Researcher: The target is acyl carrier protein from Streptomyces: MKAEYGNEADRTAALIEIWREVLGPQHLDEDSDLFEAGGASMHVLEIVGRVSEVMDVNVRLRQIFEYSTPKSLSVFLGASQLQSER

The starting antibody Fv, numbered sequentially along each chain, is: VH: QVQLVQSGAEVKKPGASVKVSCRASGYLVIFLRISWVRQAPGQGLEWMGWINGDEDATDYSQKLQGRVTMTTDTSTNTVYMELRTLQSDDTAVYYCARLVKYVGGSGYHYSLAVWGQGTTVTVSS VL: DVVMTQSPLSLPVTLGQPASISCRSSQSLLDSDGNSYLNWFQQGPGQSPRRLIYKASKRVSGVPDRFSGSGSGTDFTLKISRVEAEDVGVYYCMQNFYSHLTFGGGTKVEIK

Folding the sequences together gives this model.
Amino acid sequence: MKAEYGNEADRTAALIEIWREVLGPQHLDEDSDLFEAGGASMHVLEIVGRVSEVMDVNVRLRQIFEYSTPKSLSVFLGASQLQSER
Amino acid sequence: QVQLVQSGAEVKKPGASVKVSCRASGYLVIFLRISWVRQAPGQGLEWMGWINGDEDATDYSQKLQGRVTMTTDTSTNTVYMELRTLQSDDTAVYYCARLVKYVGGSGYHYSLAVWGQGTTVTVSS
Amino acid sequence: DVVMTQSPLSLPVTLGQPASISCRSSQSLLDSDGNSYLNWFQQGPGQSPRRLIYKASKRVSGVPDRFSGSGSGTDFTLKISRVEAEDVGVYYCMQNFYSHLTFGGGTKVEIK
Repeated sequence: MKAEYGNEADRTAALIEIWREVLGPQHLDEDSDLFEAGGASMHVLEIVGRVSEVMDVNVRLRQIFEYSTPKSLSVFLGASQLQSER
Repeated sequence: QVQLVQSGAEVKKPGASVKVSCRASGYLVIFLRISWVRQAPGQGLEWMGWINGDEDATDYSQKLQGRVTMTTDTSTNTVYMELRTLQSDDTAVYYCARLVKYVGGSGYHYSLAVWGQGTTVTVSS
Repeated sequence: DVVMTQSPLSLPVTLGQPASISCRSSQSLLDSDGNSYLNWFQQGPGQSPRRLIYKASKRVSGVPDRFSGSGSGTDFTLKISRVEAEDVGVYYCMQNFYSHLTFGGGTKVEIK
């Protein structure tokens, strides 16, 4: 994961922007559920691609479905990075 | 949009069982936590339990423990809720709903987001 | 189980006027993260419920800003600043502090 996303707050802010880019204009914050905000399978695929590219991480479809808010995905990515470094 | 599509209305006699299906379109149910909620005619909402498709883990309301079983069929992308030993007061609309995960202070909290259209189950002699 | 108590049971409202619904929890819903885990749902006639508010005061995306939630711990309020015809239905609070979810008894909002 790129060093600029090692901080949870910075990751969460970047994920909110990815949600906005993919879902379009609407009120979104760290707790905005992708699917309640109108997301579908195509948006999940786009989010996987953007998160992987922007942050240089391996993220899978199942993880977007399970961690479907910017905050929950941010926490998961931070925990996954620590596990892979061990 | 992700949709939860439920099976059609059912009419049952007391003592029988009913098995209601909930199929997710555009989402794999193995990745979902699905809750079931029922609503008797003219009454409020009653939580029945949830299933985590990934782990086949379930948790049922105390009232329904022993009469309800929730399962996942990954080959058909479907979650099932079976309620056994039906009585007339089990007449209700049965909803499935996707749980959304929030990170709390010391764990996770789950709320009910996307809902299915409901399945009417009528229990009468 | 956590008991959720709503009042009033029925709330006839004049179109364009405010509405206020109370919900009380038998146990505190306030977590160490500073959030209270309380939701509000709306159910129109013949429809599935939909979530309006989560974490006591946060609006679900797409919910009109005339809906607002407030409160913390055990006492919560849903307000509709100007009731519209489409707001008719039954409103439920629900706690999700614990995994065993419990709902309030509901408040029926109708235009008089």

Modeller: All structures and binding changes here are computed predictions, not measurements.

Researcher: Judge heavy p.Arg98Leu, p.Val100Ile and p.Val103Leu together. In CDR-H3, Arg98 salt-bridges target Asp33, packs against Phe35 and hydrogen-bonds to Ser68 and the Phe65 backbone. Heavy Val100 touches target Asp33, and heavy Val103 meets target Ser72 and Val75. Does predicted binding drop?

Modeller: No, it holds steady, and the starting design remains the reference. The three new side chains retain only target Phe35, Asp33 and Val75, respectively. New contacts from heavy Tyr27 to target Gly39 and Val44 may offset the losses.

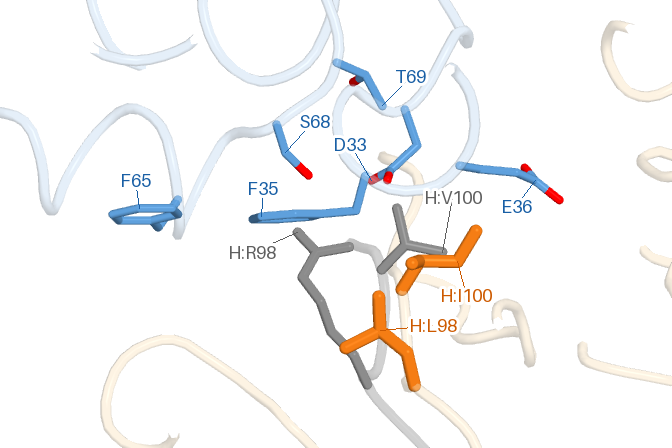
Heavy p.Arg98Leu and p.Val100Ile near target Asp33 and Phe35, with old side chains gray, new ones orange and target residues blue. Here and below, any dashes link polar atoms that lie close in one sampled model; the description keeps to bonds found in a majority of the models.

Researcher: Next come heavy p.Gly26Lys, p.Tyr27Phe and p.Tyr102Gly. In CDR-H1, the Gly26 backbone hydrogen-bonds to target Ser41, and heavy Tyr27 contacts target Phe35 and Phe65. Heavy Tyr102 rests on target Asp31 and Thr69. Does predicted binding improve on the reference?

Modeller: No, it declines. Heavy Phe27 adds target Ala40 and Ser41, but heavy Lys26 loses the hydrogen bond and heavy Gly102 has no lasting contact. Either loss could contribute.

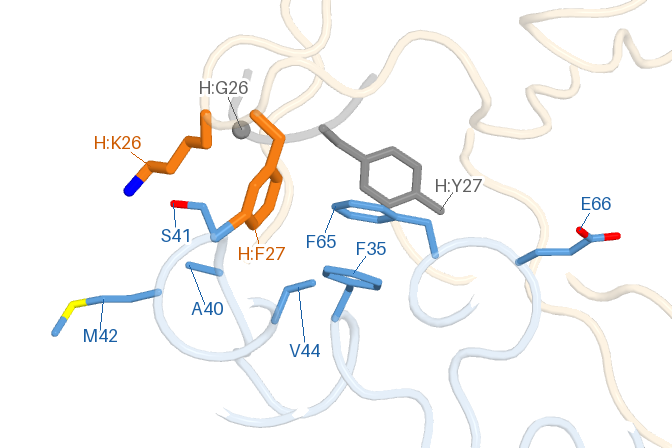
Heavy p.Tyr27Phe and p.Gly26Lys near target Phe35, Ser41 and Phe65.

Researcher: Heavy Asp54, in CDR-H2, pairs with target Arg62, while light Asn35 and Ser99, in CDR-L1 and CDR-L3, make no stable contact. With heavy p.Asp54Glu, light p.Asn35Lys and light p.Ser99Glu, is predicted binding stronger or weaker?

Modeller: Stronger, so this variant becomes the reference. Heavy Glu54 keeps the salt bridge, and both light positions stay uninvolved. Glutamate's extra reach might help, but no mutation is isolated.

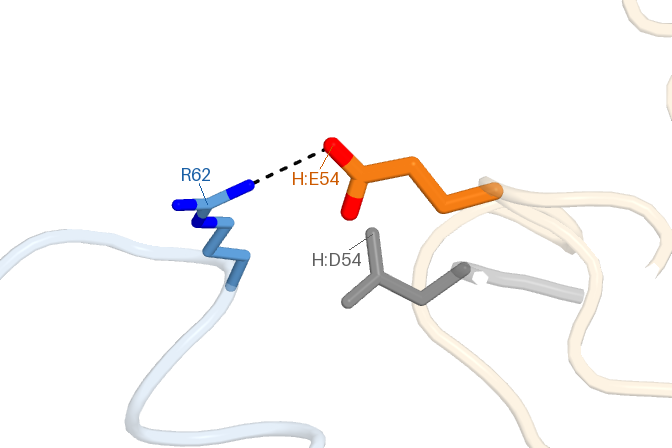
Heavy p.Asp54Glu beside target Arg62.

Researcher: Heavy Phe31, in CDR-H1, lies against target Arg62 and Phe65. Sort p.Phe31Asp by predicted binding: stronger, weaker or no change.

Modeller: No change, so the reference stays. The aspartate touches only target Phe65. New contacts, from heavy Arg33 to target Glu66 and light Ser61 to the target His27 backbone, may compensate.

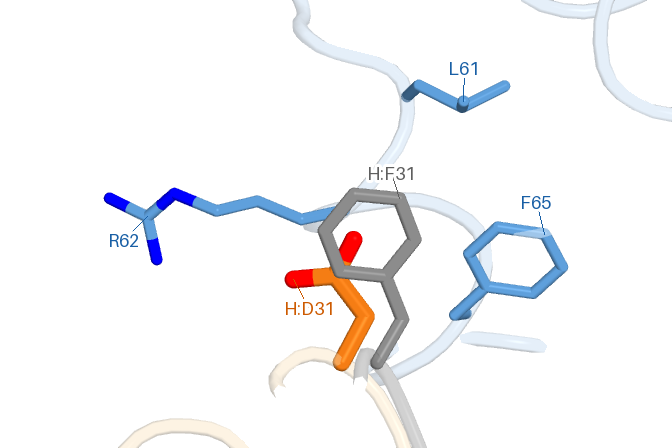
Heavy p.Phe31Asp near target Arg62 and Phe65.

Researcher: How does heavy p.Arg98Val alone affect the computed favourability of binding, given arginine's links to target Asp33, Phe35, Phe65 and Ser68?

Modeller: It goes down sharply. Valine retains only the Phe35 contact. The lost polar bonds probably matter, although the earlier leucine variant tolerated that loss, perhaps through its longer side chain or accompanying mutations.

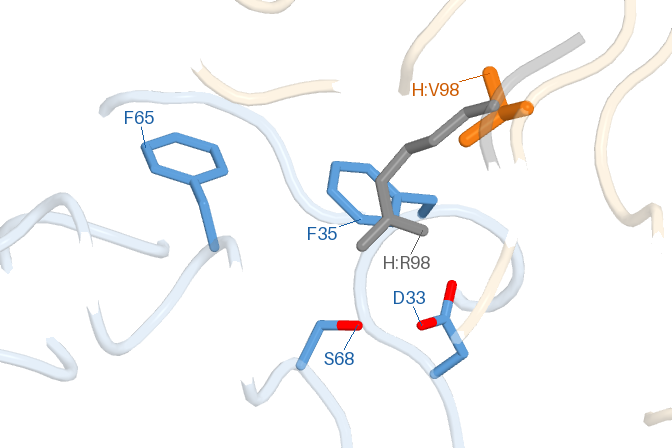
Heavy p.Arg98Val among target Asp33, Phe35, Phe65 and Ser68.

Researcher: Judge heavy p.Tyr102Lys and p.Tyr108Trp with light p.Val60Leu. Heavy Tyr102 covers target Asp31 and Thr69, heavy Tyr108 grazes target Tyr67, and light Val60 meets target Glu36. Does predicted binding drop?

Modeller: Yes, steeply. Heavy Lys102 hydrogen-bonds to the target Asp31 backbone, heavy Trp108 spreads across target Tyr67, Ser72 and Val75, and light Leu60 keeps its contact. Losing the ring at heavy 102, or light Lys58's salt bridge to target Asp29, may outweigh the gains.

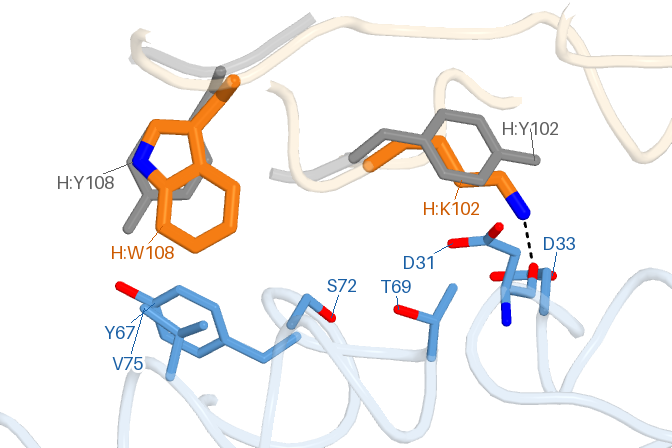
Heavy p.Tyr102Lys and p.Tyr108Trp near target Asp31, Tyr67, Thr69 and Val75.

Researcher: Light Lys58, in CDR-L2, bridges target Asp29 and Asp31. Does p.Lys58Arg improve predicted binding?

Modeller: No, it is on a par, and lysine stays. Arginine keeps both salt bridges, suggesting that either positive side chain suits this acidic loop.

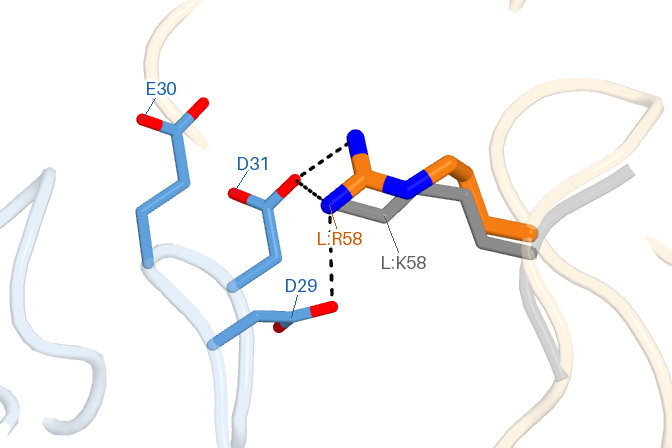
Light p.Lys58Arg beside target Asp29 and Asp31.

Researcher: Suppose light p.Lys58Arg joins heavy p.Tyr27Phe and p.Val103Leu. Heavy Tyr27 contacts target Phe35 and Phe65, and heavy Val103 contacts target Ser72 and Val75. Is predicted binding stronger or weaker?

Modeller: Much weaker. Heavy Phe27 loses target Phe35, heavy Leu103 loses target Ser72, and light Arg58 loses target Asp29. Since the arginine alone is neutral, suspicion falls on the heavy mutations or the combination.

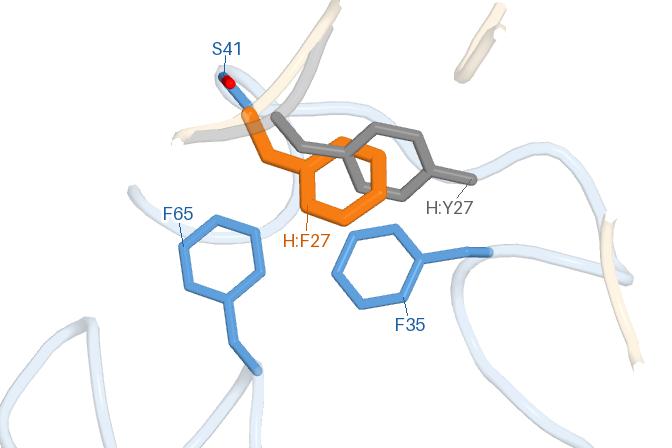
Heavy p.Tyr27Phe near target Phe35, Ser41 and Phe65.

Researcher: Heavy Asn52, in CDR-H2, has no persistent target contact. Which predicted bin does p.Asn52His enter: stronger, weaker or unchanged?

Modeller: Stronger, and it joins the reference. Histidine only brushes target Glu66, but heavy Arg33 now forms a salt bridge there. The benefit may be indirect, and comes despite heavy Glu55 nearing that same negative charge.

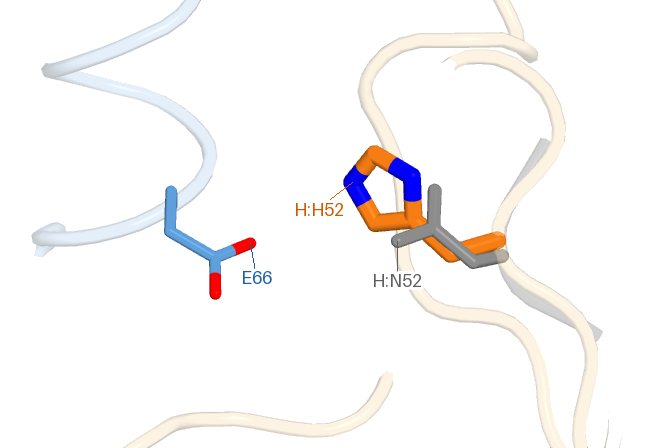
Heavy p.Asn52His near target Glu66.

Researcher: How does heavy p.Phe31Ser, replacing the ring against target Arg62 and Phe65, affect computed favourability?

Modeller: It goes down. Serine scarcely reaches either residue, so lost packing is plausible. The aspartate tolerated earlier still packs against Phe65, and its charge may suit nearby Arg62.

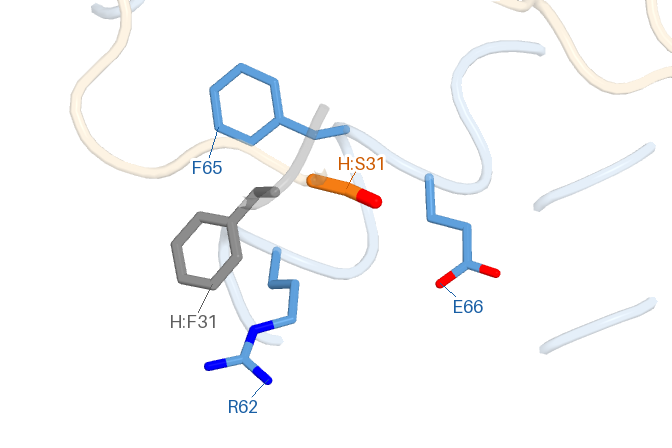
Heavy p.Phe31Ser near target Arg62, Phe65 and Glu66.

Researcher: Judge heavy p.Tyr27Glu, where tyrosine now touches target Phe35, Ala40, Ser41 and Phe65. Does predicted binding drop?

Modeller: Yes, it drops. Glutamate reaches only the two phenylalanines, and a charged group probably suits that hydrophobic surface poorly.

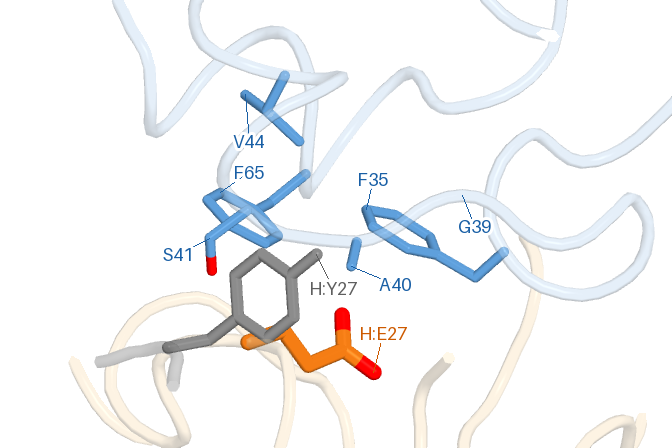
Heavy p.Tyr27Glu near target Phe35, Ala40, Ser41 and Phe65.

Researcher: Does light p.Lys58His, replacing the partner of target Asp29 and Asp31, improve predicted binding?

Modeller: No, it declines. Both salt bridges vanish, leaving a glancing contact with Asp29. Histidine, shorter and mostly neutral, apparently lacks what lysine and arginine share.

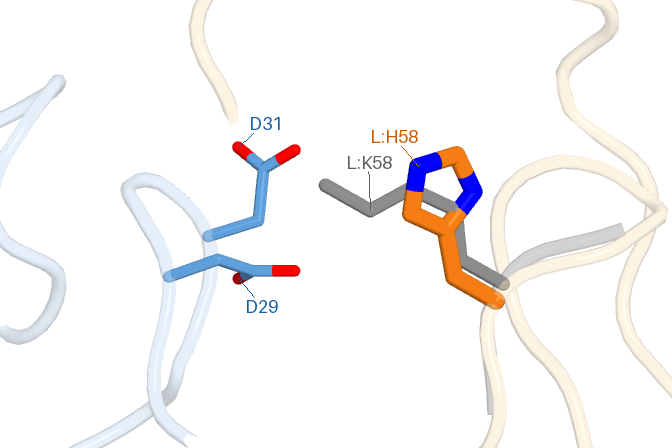
Light p.Lys58His beside target Asp29 and Asp31.

Researcher: Heavy Leu32, in CDR-H1, leans on target Phe65. Would p.Leu32Ser give a stronger or weaker predicted binder?

Modeller: Stronger, and it is carried forward. Serine hardly touches target Phe65, but heavy Leu28 now packs there, so the smaller residue may let the loop settle. Heavy Arg33 loses its bridge to target Glu66, which is therefore apparently dispensable.

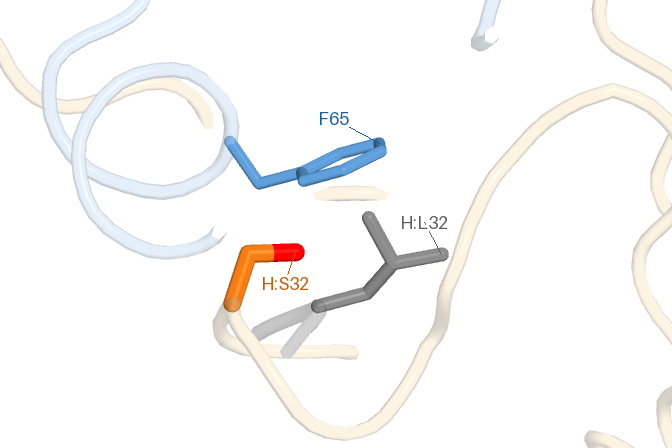
Heavy p.Leu32Ser beside target Phe65.

Researcher: Take heavy p.Phe31Leu, p.Arg98Phe and p.Lys101Asn. Heavy Phe31 contacts target Arg62 and Phe65, and heavy Arg98 engages target Asp33 and Phe35. Heavy Lys101 bridges target Glu66 and touches Tyr67. Is the prediction stronger, weaker or unchanged?

Modeller: Weaker. Heavy Leu31 keeps both contacts, heavy Phe98 keeps only target Phe35, and heavy Asn101 hydrogen-bonds to the target Glu66 backbone. Losing two salt bridges probably costs more than heavy Arg33 and Tyr110 recover by engaging target Glu66.

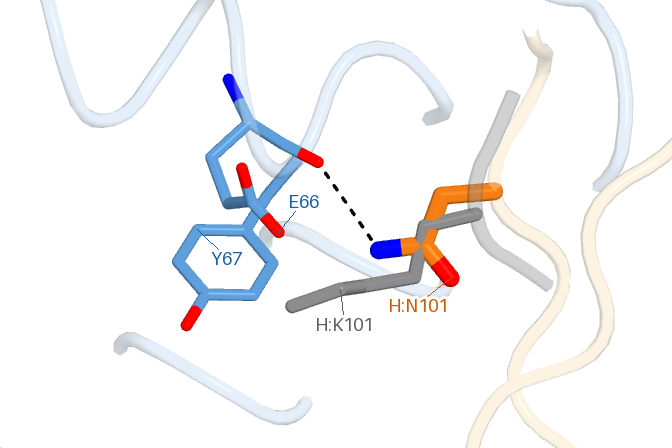
Heavy p.Lys101Asn near target Glu66 and Tyr67.

Researcher: Consider heavy p.Phe31Tyr, p.Tyr102Leu and p.Val103Leu. The old residues respectively contact target Arg62 and Phe65; Asp31 and Thr69; and Lys71, Ser72 and Val75. What happens to computed favourability?

Modeller: It falls a long way. Heavy Tyr31 preserves its contacts, but heavy Leu102 only skims its partners and heavy Leu103 loses target Ser72. Poorer CDR-H3 packing seems likely, though the effects cannot be separated.

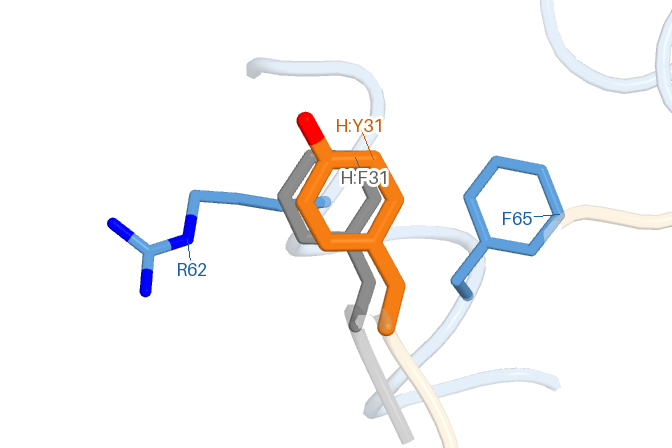
Heavy p.Phe31Tyr near target Arg62 and Phe65.

Researcher: Judge heavy p.Gly26Arg, where glycine's backbone hydrogen-bonds to target Ser41. Does predicted binding drop?

Modeller: No, it holds steady, and glycine stays. The bonds survive, presumably because they need no side chain. They are lost in the earlier lysine variant, but that carries other mutations too.

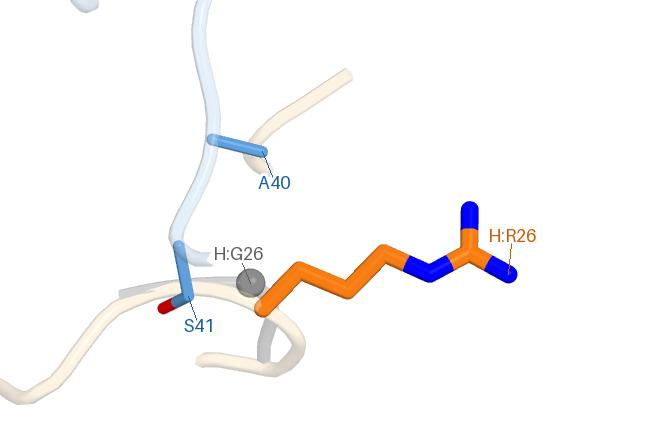
Heavy p.Gly26Arg near target Ala40 and Ser41.

Researcher: Heavy Arg98 pairs with target Asp33 and packs against Phe35. Does p.Arg98Glu improve predicted binding?

Modeller: No, it declines severely. Glutamate makes no lasting contact, the pose shifts, and light Lys58 loses target Asp29. Repulsion from target Asp33 is a likely cause.

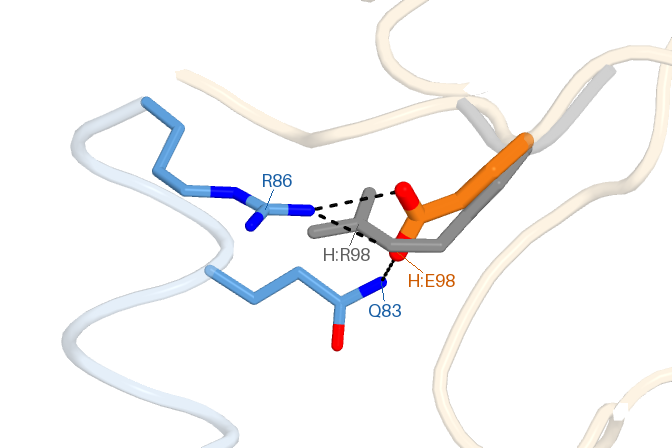
Heavy p.Arg98Glu, with the old binder overlaid on the new pose and target Gln83 and Arg86 drawn.

Researcher: Which design is best overall?

Modeller: The one carrying heavy p.Leu32Ser, p.Asn52His and p.Asp54Glu with light p.Asn35Lys and p.Ser99Glu. It has a confidently modelled interface and is predicted to bind far better than the start: VH: QVQLVQSGAEVKKPGASVKVSCRASGYLVIFSRISWVRQAPGQGLEWMGWIHGEEDATDYSQKLQGRVTMTTDTSTNTVYMELRTLQSDDTAVYYCARLVKYVGGSGYHYSLAVWGQGTTVTVSS VL: DVVMTQSPLSLPVTLGQPASISCRSSQSLLDSDGKSYLNWFQQGPGQSPRRLIYKASKRVSGVPDRFSGSGSGTDFTLKISRVEAEDVGVYYCMQNFYEHLTFGGGTKVEIK

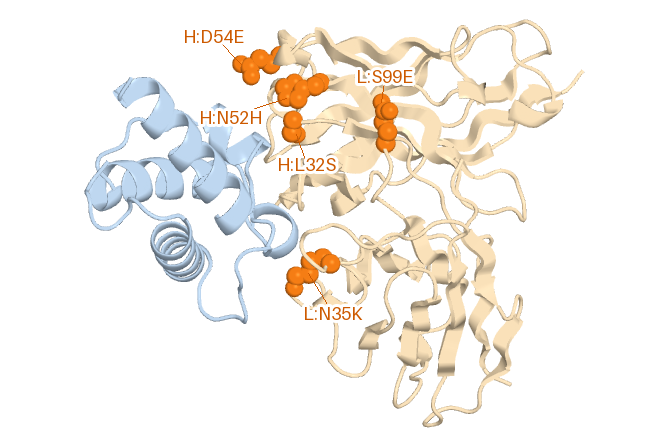
The final complex, with target pale blue, binder pale orange and changed side chains as orange spheres.

Researcher: What does this target want from a binder?

Modeller: The predictions favour positive side chains facing its acidic residues: arginine at heavy 98 for target Asp33, lysine or arginine at light 58 for target Asp29 and Asp31, and probably lysine at heavy 101 for target Glu66. Target Arg62 takes an acidic partner at heavy 54.

Around target Phe35 and Phe65, they favour heavy Tyr27 and Phe31, with small serine at heavy 32. Histidine suits heavy 52, and heavy 26 contributes through its backbone. Heavy Tyr102, over target Asp31 and Thr69, also looks worth keeping, although it only changes in combinations.

They argue against valine or glutamate at heavy 98, glutamate at heavy 27, serine at heavy 31 and histidine at light 58.